The target was Tax1-binding protein 3, a small protein built around a PDZ domain. The site spanned a helix near its C terminus and the neighbouring loops, strand and helical segments, which carry both nonpolar and charged side chains.

Target sequence: MSYTPGQPVTAVVQRVEIHKLRQGENLILGFSIGGGIDQDPSQNPFSEDKTDKGIYVTRVSEGGPAEIAGLQIGDKIMQVNGWDMTMVTHDQARKRLTKRSEEVVRLLVTRQSLQKAVQQSMLS

Starting design, a 77-residue minibinder: SSYTVEEVVEELARRYREIYGLSPSQIRRVKEVLAKALENSKYGADIAFQILRSLARERAKEKGVKLPYVRLRRRSQ

Predicted structure:
């Protein structure tokens, strides 16, 4: 079935490689998350499916590692270094992202098209 | 945050005027899209800020200019 121009696009799969920033003994990612199977999914403003309990990006720090790597607010995190993130609690997700032994995290994300809608408004 | 989504749009349109170059009608349309999409999010202003800055970064790269640092200040009490 052909895609009609002007419709909201489906989520796009992206791969994001974040090189954590070492600050003393800490490794800094530069983003925050929402979601998890233990959270209220209706609080996710990015999903069309309001039962989606996935992990999503709520904030990306200006100039931080996540921004440099191209992570965007609203990205749904599907995997971190191959580990599944679709059926985890919020705390499990945080722990998988902040392992001190991992200076690099490779994320598989899906991205909503809200940014595209805003960009379209800027052209018209 | 002390900013609404609409206030974020106005402030970034002003701060990034040289990069965006948005007309009043374009600013209105951007406000409508973001306000509707984010009306139920307690993070709406922060989300709007991140989206708009991301788009400004893309346009700055196209124009070969640096993206100025912007941090939204709290409104006066």
């Amino acid at each position: 079935m052909s895609y009609t121009p002007g419709q909201p696009v489906t989520a796009v799969v992206q791969r994001v490689e974040i090189h954590k920033l070492r600050q003393g003994e800490n490794l800094i990612l530069g983003f925050s998350i929402g979601g998890g199977i233990d959270q209220d999914p209706s609080q996710n403003p990015f999903s069309e499916d309001k039962t989606d309990k996935g992990i999503y990006v709520t904030r990306v720090s200006e100039g931080g590692p996540a921004e440099i790597a191209g992570l965007q607010i609203g990205d749904k995190i599907m995997q971190v270094n191959g580990w599944d993130m679709t059926m985890v609690t919020h705390d499990q997700a945080r722990k998988r992202l902040t392992k001190r032994s991992e200076e690099v995290v490779r994320l598989l994300v899906t991205r909503q098209s809200l940014q595209k809608a805003v960009q379209q408004s800027m052209l018209s | 945050s002390s900013y609404t989504v609409e206030e974020v749009v106005e402030e970034l349109a002003r701060r990034y005027r040289e990069i965006y170059g948005l007309s009043p009608s374009q600013i209105r349309r951007v406000k409508e899209v973001l306000a509707k999409a984010l009306e139920n999010s307690k993070y709406g202003a922060d989300i709007a800020f991140q989206i708009l800055r991301s788009l400004a970064r893309e346009r700055a790269k196209e124009k070969g200019v640096k993206l100025p640092y912007v941090r939204l200040r709290r409104r006066s009490q």

Nothing here was measured; every structure and effect is a prediction. All substitutions were made in the binder, and the residues named as their contact partners belong to the target.

Trial 1 changed Ser25 to Glu in helix 2 and Asp46 to Glu in helix 3. The starting design could not be placed reliably on the target, so neither old residue had assignable contacts. The result was a predicted gain, and the variant became the current lead. Glu46 formed a salt bridge with target Arg59, while Glu25 found no lasting partner. The extra methylene at 46 may have helped the carboxylate reach, though neither substitution was tested alone.

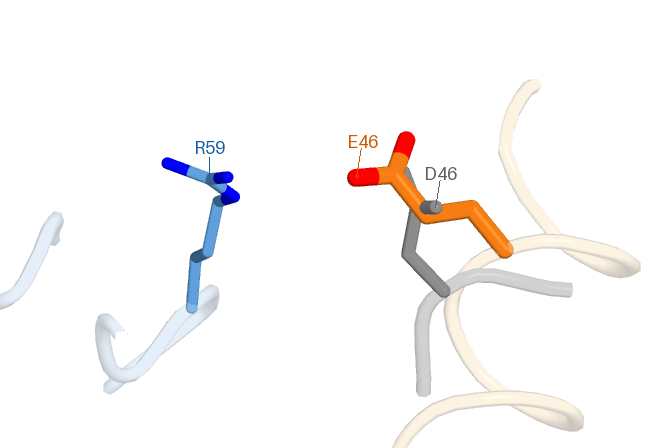
Asp46 to Glu beside target Arg59, with the old side chain gray, the new one orange and target residues blue. Throughout, dashed lines are the polar contacts of just the one model drawn; the description keeps to bonds found in a majority of the models.

Trial 2 changed Glu46 to Asp, Leu52 to Ser and Glu58 to Gly, all in helix 3. Glu46 had paired with Arg59, Leu52 had grazed Val118 and Met122, and Glu58 had brushed Gln72 and Gln119. A large predicted loss followed, with no dependable binding mode. Besides the shorter acid, serine and glycine may have destabilized the helix.

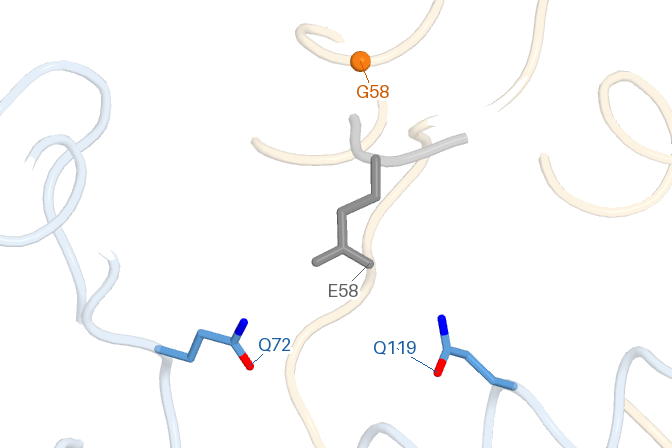
Glu58 to Gly near target Gln72 and Gln119.

Trial 3 combined Gln26 to Ile and Arg29 to Asn in helix 2 with Ile47 to Lys in helix 3. Gln26 had hydrogen-bonded to the backbone of Met122, and Arg29 to that of Ser121 and Leu123; Ile47 had rested on Phe46. This variant is expected to be a weaker binder, and its placement was uncertain. Isoleucine's side chain cannot hydrogen-bond, and lysine probably suited the nonpolar contact poorly.

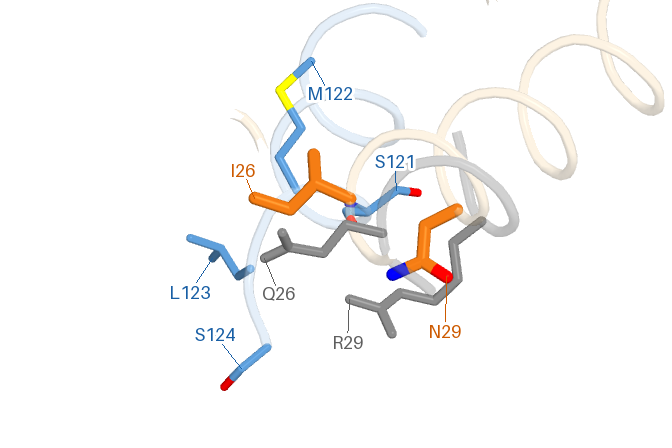
Gln26 to Ile and Arg29 to Asn beside target Ser121 through Ser124.

In trial 4, helix 2 received Arg29 to Lys and Val30 to Ile. Arg29 had bonded to the target backbone, while Val30 had lain against Ser121 and Met122. The pair gave a predicted loss and no clear interface. Lysine may not have reproduced arginine's spread of hydrogen bonds, or isoleucine may have been too bulky.

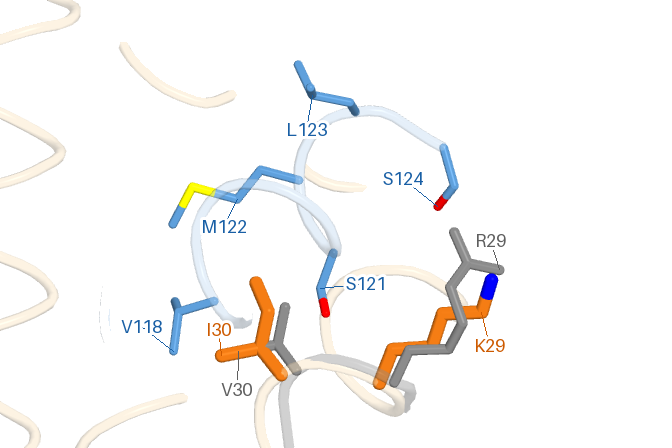
Val30 to Ile and Arg29 to Lys near target Val118, Ser121, Met122 and Leu123.

Trial 5 changed Val33 to Ser, at helix 2's contact with Ala117, and Glu46 to Pro, at the Arg59 salt bridge. The predicted loss was large, and contacts could not be assigned. Proline removed the charge and may have distorted helix 3, while serine offered less nonpolar surface.

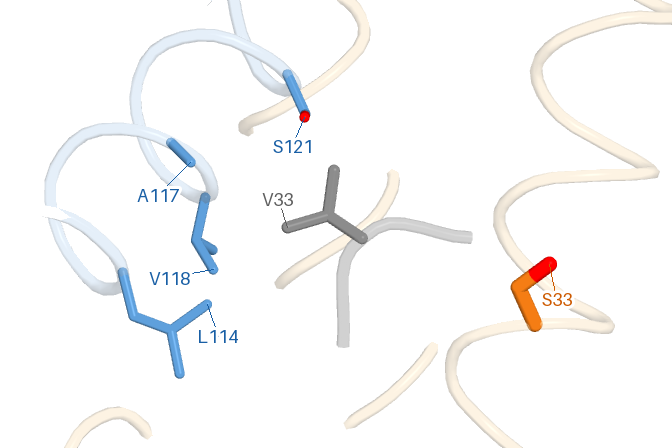
Val33 to Ser among target Leu114, Ala117, Val118 and Ser121.

Trial 6 made Tyr20 to Ile in helix 1, plus Arg53 to Phe and Leu55 to Phe in helix 3. Tyr20 had touched Met122, Arg53 had paired with Glu62, and Leu55 had nestled against Val118 and Gln119. The design is expected to be a weaker binder. It docked ambiguously, perhaps because a salt bridge was gone and the nonpolar shapes no longer matched.

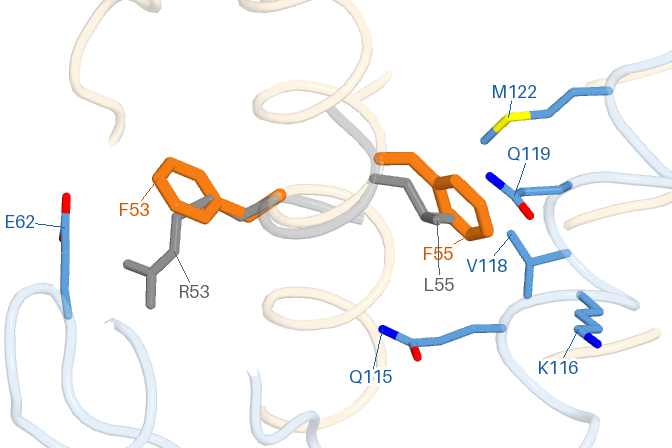
Leu55 to Phe and Arg53 to Phe near target Glu62, Val118 and Gln119.

Trial 7 tried Glu46 to Asp and Arg53 to Glu, at the salt bridges with Arg59 and Glu62 respectively. It brought a large predicted loss without a settled orientation. Glu53 plausibly repelled target Glu62, and the shorter Asp46 may have contributed.

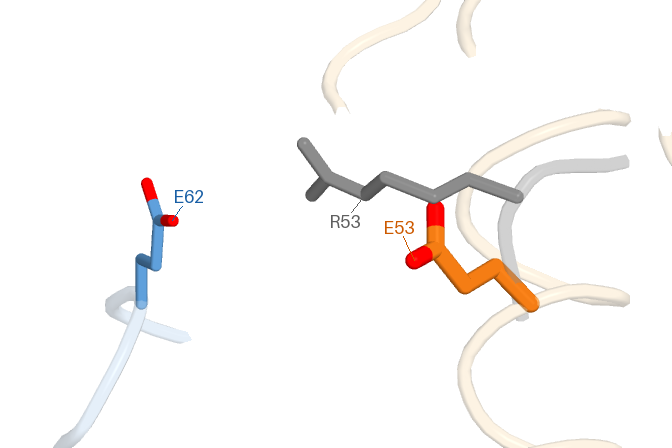
Arg53 to Glu beside target Glu62.

Trial 8 changed Arg29 to His, Ile51 to Val and Leu55 to Gln. Arg29 had held the target backbone, helix 3's Ile51 had contacted Leu114 and Val118, and Leu55 had met Val118 and Gln119. This variant is expected to be a much weaker binder. No reliable complex emerged; a smaller residue and a polar one probably weakened the packing around target Val118.

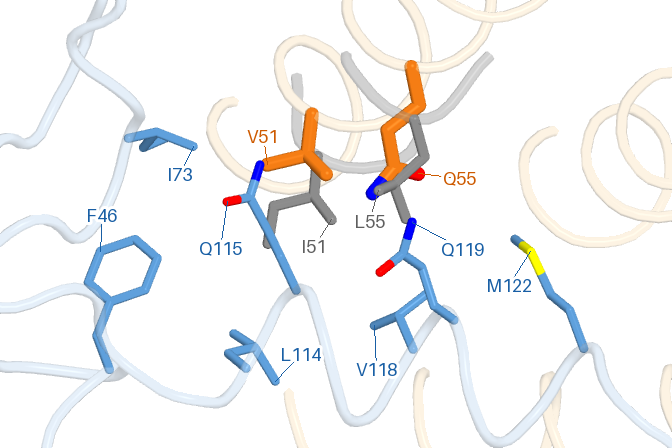
Leu55 to Gln and Ile51 to Val near target Leu114, Val118 and Gln119.

Trial 9 combined Arg29 to Glu, Glu46 to His and Val70 to Ile. The first two had made the backbone bonds and the Arg59 bridge; Val70, in a loop, had no regular partner. There was a predicted loss, with the interface unresolved. Giving up those polar interactions seemed a likelier cause than the loop change.

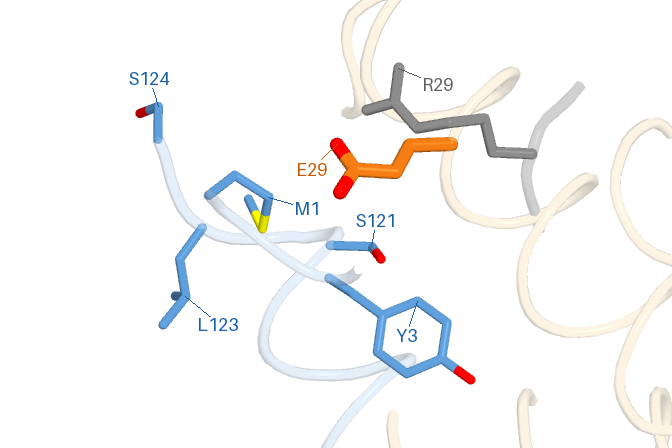
Arg29 to Glu with target Met1, Tyr3, Ser121, Leu123 and Ser124.

Trial 10 changed Leu22 to Ala, in a loop against Met122, and Val33 to Arg, opposite Ala117. It too gave a predicted loss and an uncertain placement. Alanine may have been too small for its contact, and arginine too large and polar.

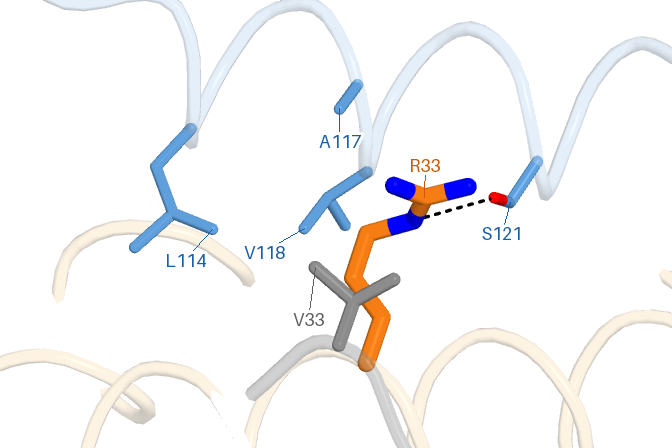
Val33 to Arg near target Leu114, Ala117, Val118 and Ser121.

Trial 11 made Val30 to Thr and Ser41 to Tyr. Val30 had lain against Ser121 and Met122, whereas loop residue Ser41 had no consistent contact. A large predicted gain made this the current lead. Thr30, similar to valine in size, hydrogen-bonded to Ser121. Tyr41 bonded to the backbone of Ser42 and Asn44 and rested against Gln43, Asn44 and Pro45. Binder Val33 also gained contact with Val118, and binder Ile51 with Phe46. The ring probably added an anchor on a separate patch, although the two substitutions' contributions were not separated.

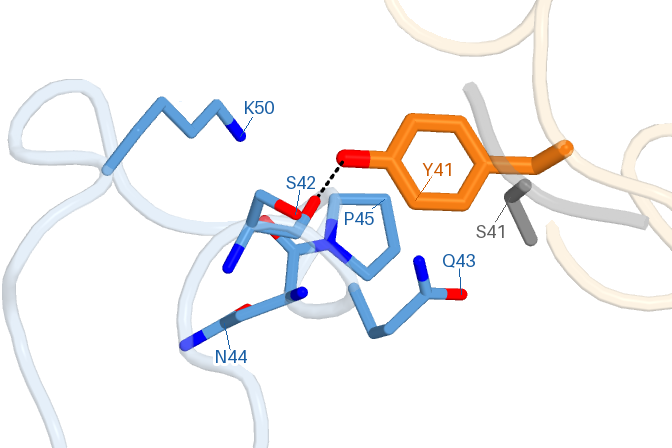
Ser41 to Tyr beside target Ser42, Gln43, Asn44, Pro45 and Lys50.

Trial 12 changed Leu38 to Gln, where helix 2 had touched Pro45, and Tyr41 to Leu, on the same target patch. The design is expected to be a much weaker binder, and it lacked a clear binding mode. Losing tyrosine's ring and hydroxyl while making position 38 polar may have released that patch.

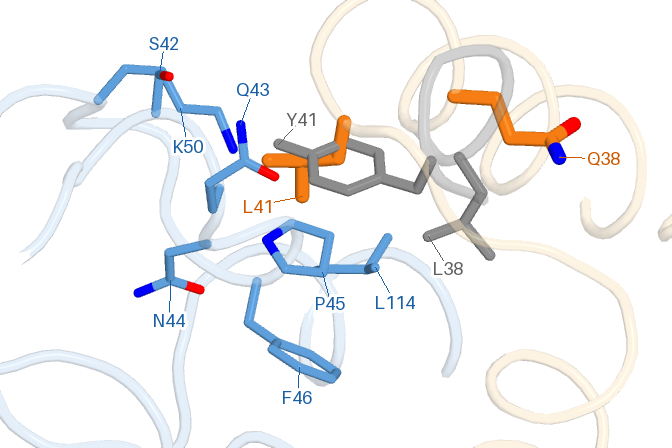
Tyr41 to Leu and Leu38 to Gln near target Ser42 through Phe46.

Trial 13 combined Gln26 to Asn, Arg29 to Glu and Gln50 to Glu. The old residues had bonded to the backbone of Met122, Ser121 and Val60 respectively, and helix 3's Gln50 had also touched Ile73. The predicted loss was large, leaving no trustworthy contacts. Asparagine may have fallen short, and charged glutamates cannot donate hydrogen bonds to backbone carbonyls.

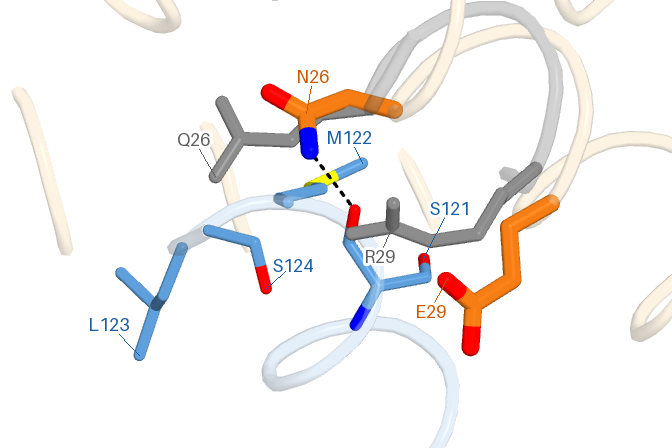
Gln26 to Asn and Arg29 to Glu beside target Ser121 through Ser124.

Trial 14 tried Arg29 to Tyr and Glu58 to Gln. Arg29 had bonded to the Ser121 backbone, and Glu58 had only skimmed Gln72 and Gln119. Again there was a large predicted loss and no firm placement. A rigid ring may have replaced arginine poorly, though the lost charge at 58 could also have mattered.

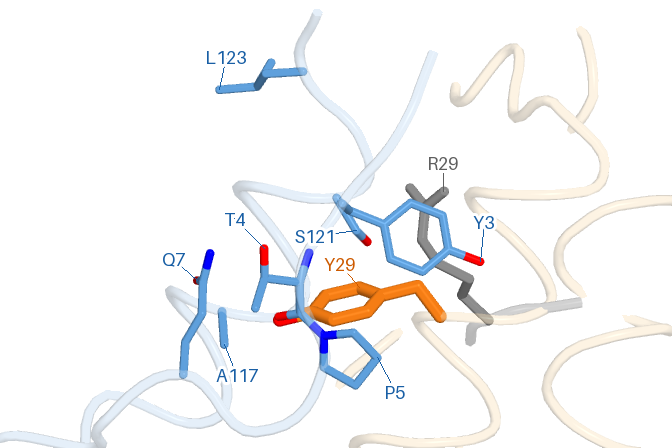
Arg29 to Tyr with target Tyr3, Pro5, Ala117, Ser121 and Leu123.

Trial 15 changed Leu52 to Ala and Arg57 to Met in helix 3. Leu52 had lightly touched Val118 and Met122; Arg57 had lain against Glu67 and formed a salt bridge with it. This variant is expected to be a much weaker binder. Its interface was undefined, plausibly because methionine kept much of the length but none of the charge.

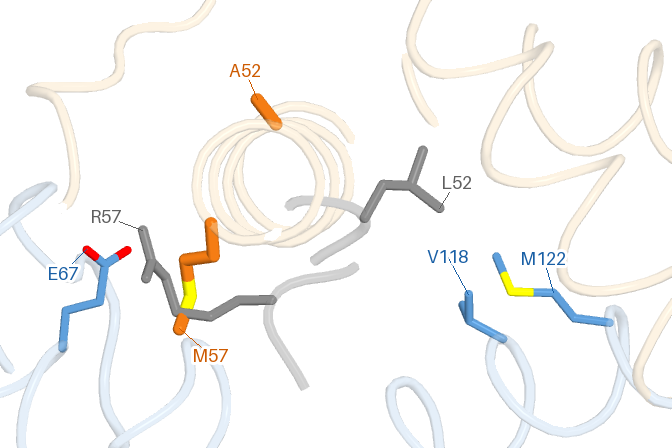
Arg57 to Met and Leu52 to Ala near target Glu67, Val118 and Met122.

Trial 16 made Glu46 to His and Gln50 to Asp, at the contacts with Arg59 and with Val60 and Ile73. A large predicted loss resulted, with no convincing complex. Both substitutions may have loosened the hold on the target strand.

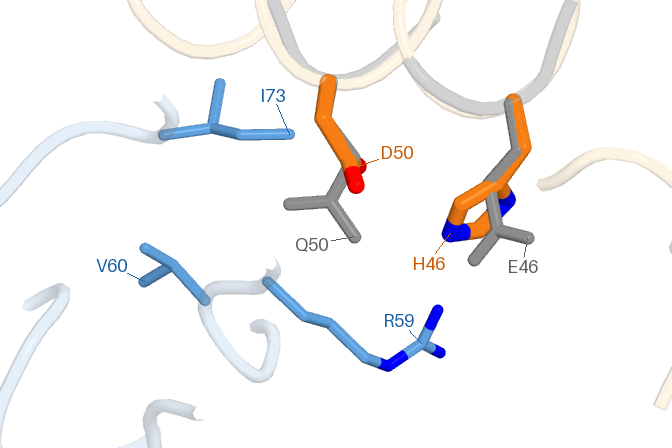
Gln50 to Asp and Glu46 to His beside target Arg59, Val60 and Ile73.

Trial 17 combined Tyr20 to Phe, Tyr43 to Glu and Phe49 to Lys. Tyr20 had rested on Met122, while loop residue Tyr43 and helix 3's Phe49 had no stable partners. The design is expected to be a stronger binder and became the current lead. Phe20 kept the Met122 contact, Lys49 grazed Glu62, and Glu43 stayed unpaired. Binder Ile47 reached Ile73 and binder Arg57 bonded to the Glu67 backbone, while Tyr41 lost its bond to Asn44. A positive charge near the target's acids may have helped, but no single cause was isolated.

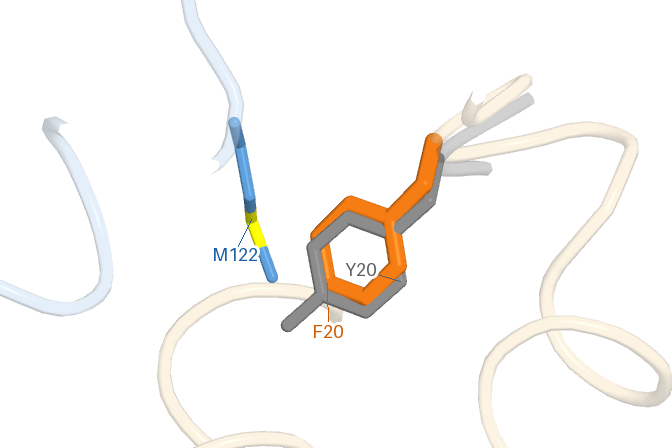
Tyr20 to Phe beside target Met122.

Trial 18 changed Tyr41 to Asp, Glu46 to Asp and Leu52 to Thr. Tyr41 had covered Ser42 through Pro45, Glu46 no longer had a consistent partner, and Leu52 had grazed Val118 and Met122. The predicted loss was large and the placement uncertain. Aspartate probably could not replace the ring's packing, and threonine may have strained helix 3.

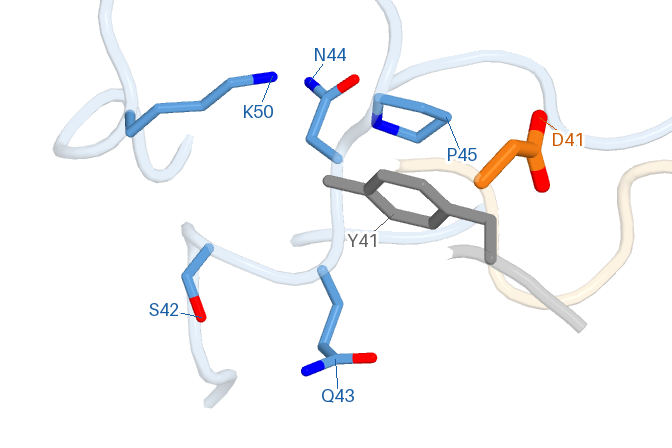
Tyr41 to Asp near target Ser42, Gln43, Asn44, Pro45 and Lys50.

The best design came from trial 17 and also carried the substitutions of trials 1 and 11. It had a confidently modelled interface and is expected to be a much stronger binder than the start.

Final sequence: SSYTVEEVVEELARRYREIFGLSPEQIRRTKEVLAKALENYKEGAEIAKQILRSLARERAKEKGVKLPYVRLRRRSQ

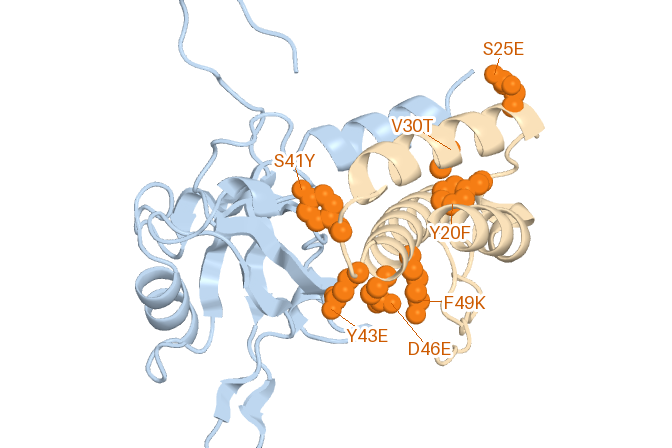
The final complex, with the target pale blue, the binder pale orange and side chains that differ from the start as orange spheres.

The predictions favored a nonpolar binder face against target Leu114, Ala117, Val118 and Met122, supplied by Phe20, Leu22, Val33, Leu34, Ala37, Ile51 and Leu55. Binder Leu38 and Ile47 extended it to target Pro45, Phe46 and Ile73, with a tyrosine at 41 providing both packing and a hydrogen bond. Around this face, the favored binder had glutamines at 26 and 50 and arginine at 29 to bond with the target backbone, and a small hydroxyl-bearing residue at 30 for target Ser121. Arginines at 53 and 57 met target Glu62 and Glu67, and binder Glu58 paired with target Arg111. Glutamate was retained at 46, although its salt bridge did not persist.

The predictions argued against replacing those arginines, shortening the backbone-bonding side chains, removing the ring at 41, putting polar residues into the nonpolar face, or placing proline or glycine in helix 3. Because every trial changed several residues, each of these preferences remains an inference.